Designing a minibinder against pyrroline-5-carboxylate reductase

The starting design is a helical minibinder of 86 residues, and modelling leaves it unclear where it sits on its target, pyrroline-5-carboxylate reductase from Pseudomonadota. All structures here are computed, and the binding outcomes drawn from them are predictions rather than measurements.

Target sequence: MKICFLGCGNIAQAIIDGLLNDGIQPSNIGCIERNEQRVRSLKKQDLQIVELENLASLNFDLIVLAVKPKDALSAEQSIFKHAPKAIILSVVAGIGLEKYSQPKSIIRAMPNTACAFRKGVTALYALDQNSEAFIKANSLFRKIGHVLTLQNEDEMHRFTSIIGSGQAFLFQVLNTYLEELKNISSTDQAATRLMFQDFISSLSDSFSQDSNFESLINKIKSPGGTTQAGLESLQNNNLDKILQDAFQAAEDRSIEISNEQ

Starting binder: GATEAEKKAQYEDFKKQYRIQLPKFKEDFEIYAKANPEKSKKQLEKEYDVAYDLWADALDDQYEDLDDYLEENPEARKEFMKLITN

Each mutant carries one or more swaps in the binder and is compared with its parent, the best design so far.

1. Q: Does E64D undermine the parent's predicted binding? A: No, it roughly keeps pace. The swap shortens a loop side chain while preserving its negative charge. Neither version has a reliable placement on the target, so there are no contacts to compare. The starting design remains the parent.

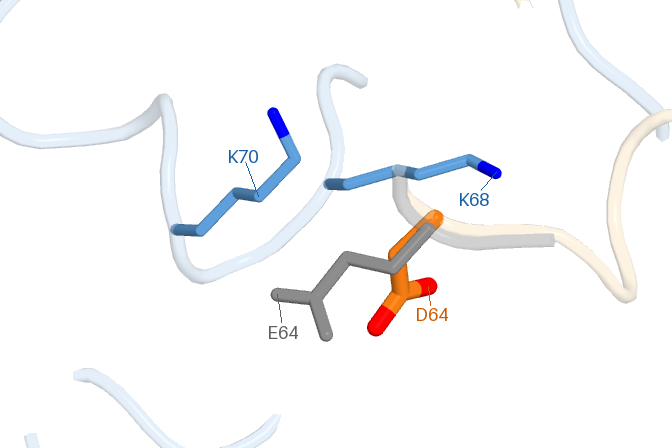
E64D near target K68 and K70, with the old side chain in gray, the new one in orange and target residues in blue. These views use one predicted model apiece and draw its polar contacts as dashes; the discussion ignores those that don't recur across predictions.

2. Q: Is the D68Q mutant predicted to bind worse than the parent? A: Yes, worse. An acid in helix 3 becomes a neutral amide. The binder's position is uncertain before and after, so contacts cannot explain the decline. The binder keeps D68.

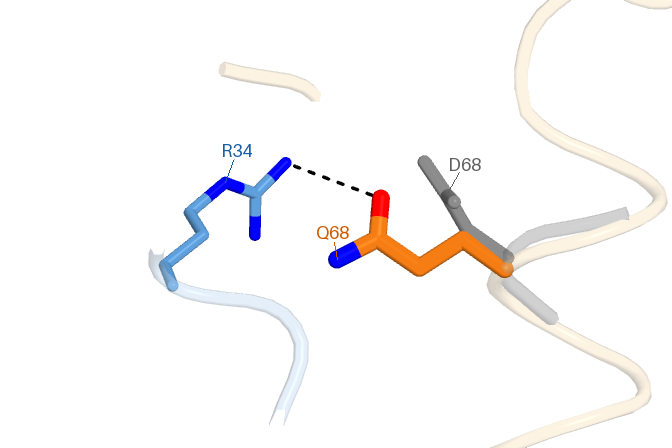
D68Q near target R34, with the old binder laid onto the new pose.

3. Q: True or false: D60W strengthens predicted binding. A: False; it gets weaker. A small acid in helix 2 gives way to a bulky aromatic side chain. With neither design settling into a clear pose, the cause stays open, and the swap is dropped.

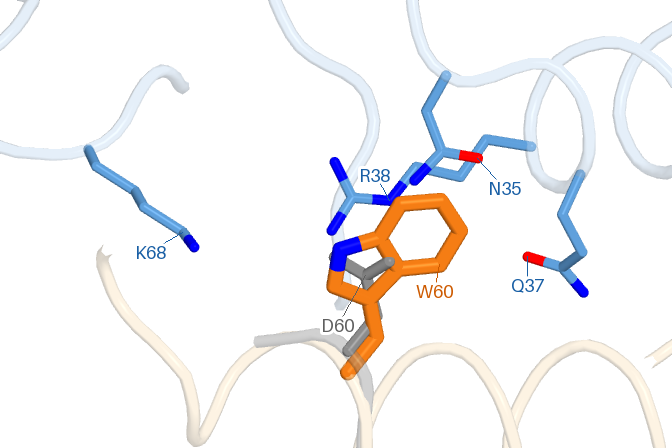
D60W beside target N35, Q37, R38 and K68.

4. Q: How does Y32E+D68S+F80H compare with the parent in expected affinity? A: It falls short. Helices 1 and 4 each trade a large aromatic residue for a more polar one, and helix 3 loses an acid. There is still no trustworthy interface to inspect, and no single swap can be blamed. None is kept.

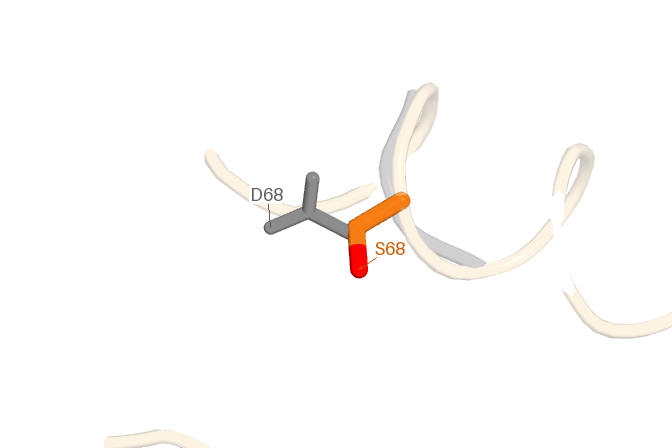
D68S, with the old binder laid onto the new pose and no target residue close enough to draw.

5. Q: If V50R were the only difference from the parent, would modelled binding stay the same? A: No, it would increase greatly. Where the parent has no settled placement, the mutant has a defined one, with R50 in helix 2 hydrogen bonding to target Q13 and forming a salt bridge with target D17. Arginine's reach and positive charge, both absent from valine, probably anchor the helix. This mutant becomes the parent.

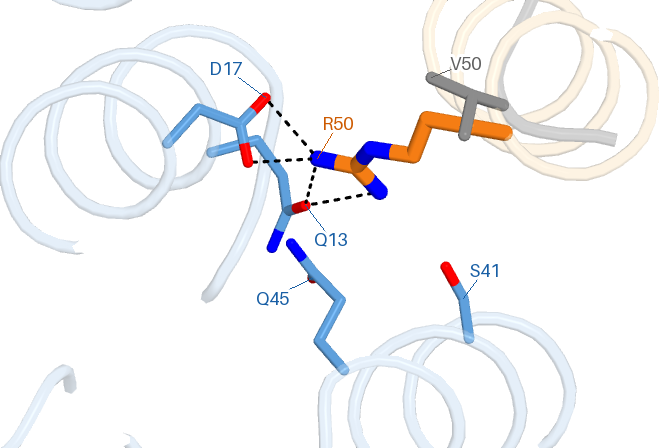
V50R with target Q13, D17, S41 and Q45.

6. Q: Does D53E+D61E+E71K undermine what the parent does well? A: Yes, predicted binding falls sharply. In the parent, D53 rests against target S41 and pairs with target K44, while binder D61 and E71 form salt bridges with target R38 and R34, respectively. The mutant has no dependable pose. Longer acids may fit poorly, and lysine may repel target R34, but these effects cannot be separated. The parent stands.

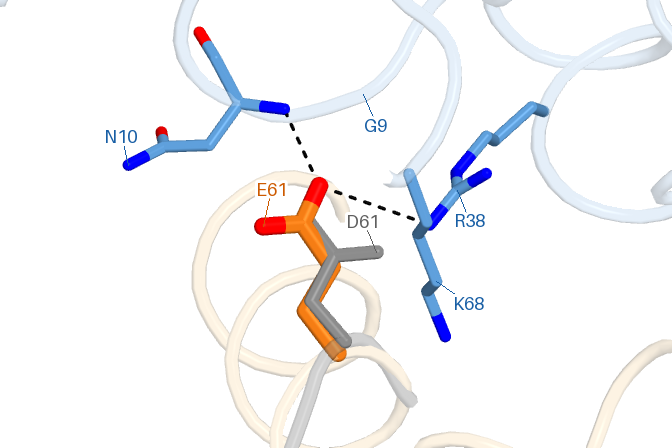
D61E with target G9, N10, R38 and K68.

7. Q: Is D53L+E64L+I84K expected to bind worse than the parent? A: Yes, far worse. Before the swaps, binder D53 pairs with target K44, binder E64 makes a backbone hydrogen bond to target K68 and leans on K70, and binder I84 lies against target Q37. Afterward, the binder cannot be placed reliably. Removing acids and adding a lysine plausibly suits this positively charged surface poorly, though each swap's share is unknown. All are discarded.

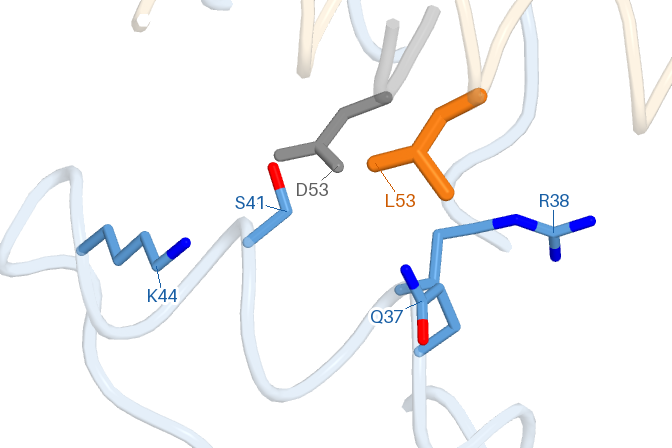
D53L with target Q37, R38, S41 and K44.

8. Q: True or false: I31K+A35T+Y63G strengthens computed binding. A: False; it gets much weaker. In the parent, I31 touches target Q189, A35 nestles against target A190 and L194, and Y63 makes a backbone hydrogen bond to target K68. The mutant's placement is uncertain. More polar side chains may spoil the fit of helix 1, or glycine may loosen the loop. The parent is unchanged.

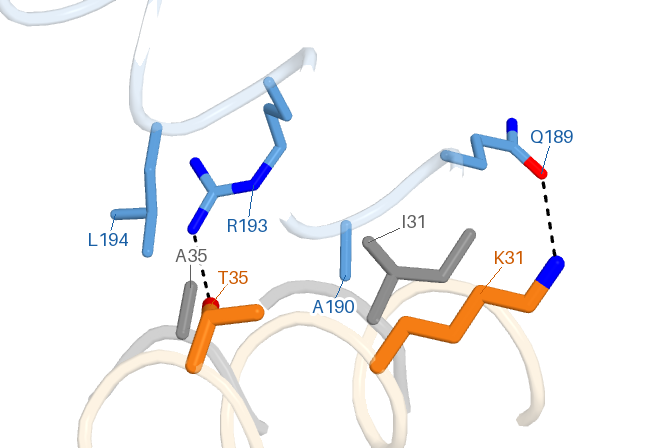
A35T and I31K with target Q189, A190, R193 and L194.

9. Q: How does R50E compare with the parent in predicted affinity? A: It falls far short. The arginine that engages target Q13 and D17 becomes an acid, and the clear pose disappears. Glutamate probably repels target D17. Since valine also does poorly here, the position appears to need a long, positive side chain. The binder keeps R50.

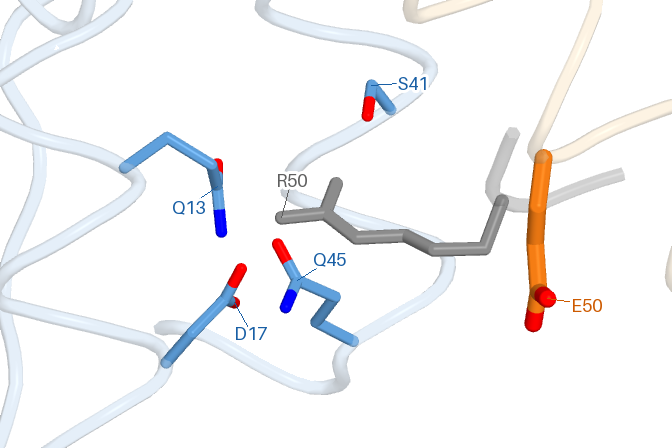
R50E with target Q13, D17, S41 and Q45.

10. Q: With A35E as the only difference, would predicted binding remain the same? A: No, it would drop steeply. Alanine fits against target A190 and L194. Glutamate still touches A190 and gains a salt bridge with target R193, but it loses L194, and binder Y32 no longer rests on R193. The new charge pair apparently cannot make up for putting a larger, charged group into a snug nonpolar spot. Alanine stays.

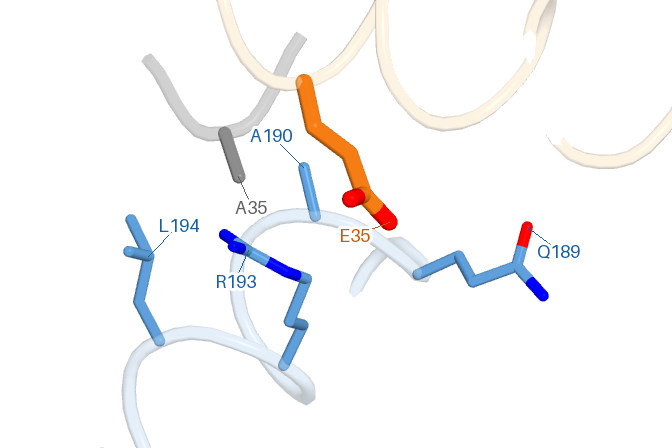
A35E with target Q189, A190, R193 and L194.

11. Q: Does Y63D+D67T+I84L undermine the parent's modelled binding? A: Yes, severely. The parent's D67 hydrogen bonds to target N35 and pairs with target R38, despite lying near the like charge of target E33. Binder Y63 and I84 meet target K68 and Q37, respectively. No convincing pose emerges for the mutant. Losing the D67 salt bridge is a plausible cause, but that swap is not tested alone. The set is dropped.

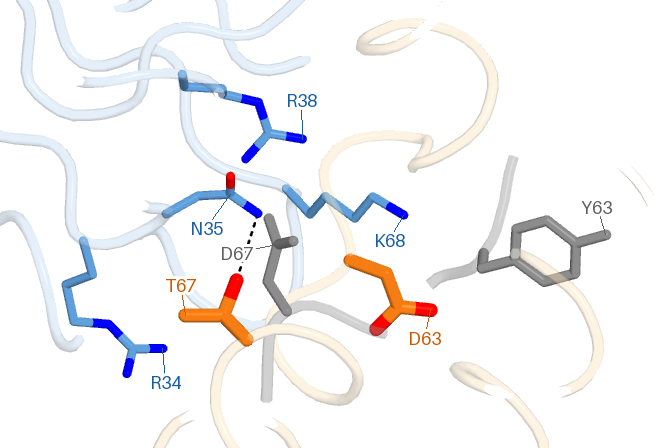
D67T and Y63D with target R34, N35, R38 and K68.

12. Q: Is D60M predicted to bind worse than the parent? A: No, better. Aspartate hydrogen bonds to target N35 and forms a salt bridge with target R38, whereas methionine lies along target N35, Q37 and R38. Elsewhere, binder D28 gains a salt bridge with target R193. Binder D61 now touches target N10 and makes a backbone hydrogen bond to target K68, while binder Y63 and E64 lose theirs. A flexible nonpolar chain may fit where rigid tryptophan does not, although D60W comes from a different parent. D60M is carried forward.

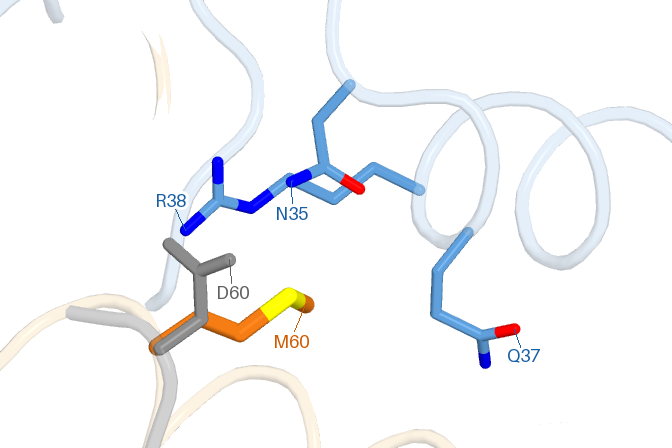
D60M with target N35, Q37 and R38.

13. Q: True or false: D49E+M60D strengthens expected binding. A: False; it weakens. Binder D49 has a salt bridge with target K44, but the longer glutamate finds no lasting partner. Restoring D60 trades methionine's packing for the earlier polar bonds to target N35 and R38, and binder Y63 regains its backbone bond to target K68. Undoing the previous gain could be enough to explain the decline, so the effect of D49E is unclear. The parent keeps D49 and M60.

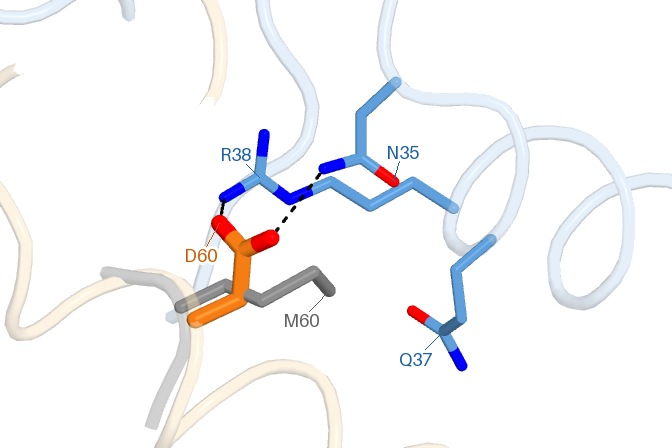
M60D with target N35, Q37 and R38.

14. Q: How does N36Y+I84V compare with the parent in computed affinity? A: It outperforms the parent. Binder N36, in a loop, makes no consistent contact, while tyrosine reaches target L194. Valine preserves isoleucine's contact with target Q37, and binder D28 loses its salt bridge with target R193. Added nonpolar packing may outweigh that loss, but neither swap can take sole credit. Both enter the new parent.

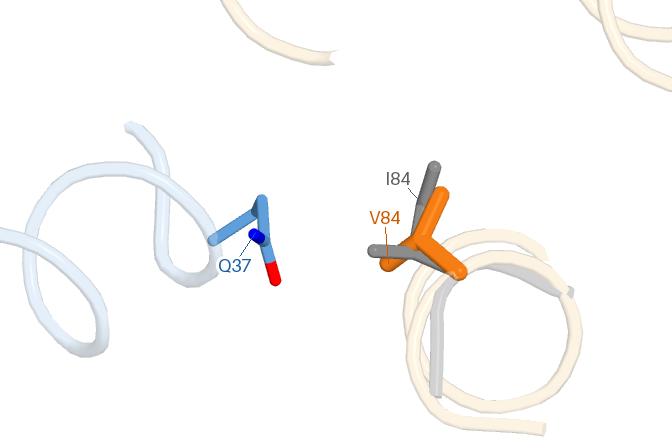
I84V beside target Q37.

15. Q: If Y32Q+Y36H+D57N were the only change, would predicted binding stay the same? A: No, it would increase. The binder's Y32 and Y36 rest on target R193 and L194, which their replacements only graze. Binder D57 touches target G9, hydrogen bonds to the backbone of target N10 and forms a salt bridge with target R38. Asparagine instead hydrogen bonds to the target's C8 and G9 backbone and to R38, while lying against G9 and R38. Binder D28 regains target R193, and binder D61 adds contact with target G9 and a hydrogen bond to the target's N10 backbone. An amide can both donate and accept hydrogen bonds, which may suit this target loop, though D57N is not tested alone. All the swaps are kept.

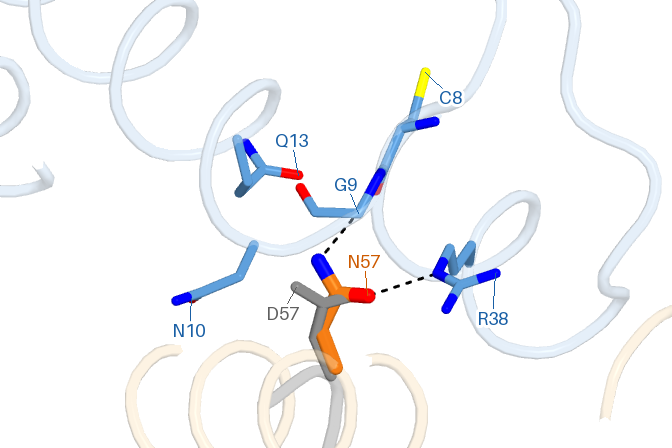
D57N with target C8, G9, N10, Q13 and R38.

This last mutant is the best design overall. It differs from the start by Y32Q+N36H+V50R+D57N+D60M+I84V, has a confidently modelled interface and is predicted to bind far better.

Final binder: GATEAEKKAQYEDFKKQYRIQLPKFKEDFEIQAKAHPEKSKKQLEKEYDRAYDLWANALMDQYEDLDDYLEENPEARKEFMKLVTN

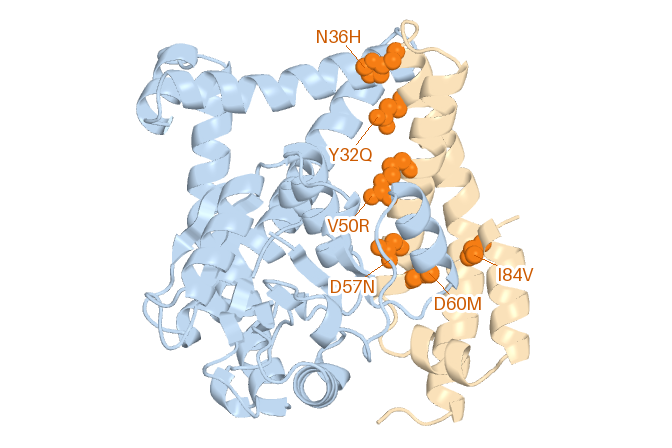
The whole final complex, with the target in pale blue, the binder in pale orange and side chains that differ from the start as orange spheres.

What does this target want from a binder? The predictions favor an interface centered on helix 2. The clearest preference is for arginine at binder position 50, facing target D17, followed by flexible, nonpolar methionine at 60 against target Q37. Asparagine at 57 fits the target's C8 and G9 backbone, though its support comes only from a combined mutant.

Around that center, the models favor acids facing the target's basic residues: binder D49 and D53 at K44, D61 at R38 and K68, D67 at R38, D65 and D68 at K70, D68 and E71 at R34, and D28 at R193. Nonpolar side chains line the flanks, with binder I31 and the small A35 near target A190, and binder F80, M81 and V84 around target Q37.

The predictions disfavor valine or glutamate at binder position 50, glutamate at 35 and, at least in the starting design, tryptophan at 60 or glutamine at 68. They also argue against lengthening or removing several of the binder's salt-bridging acids at once.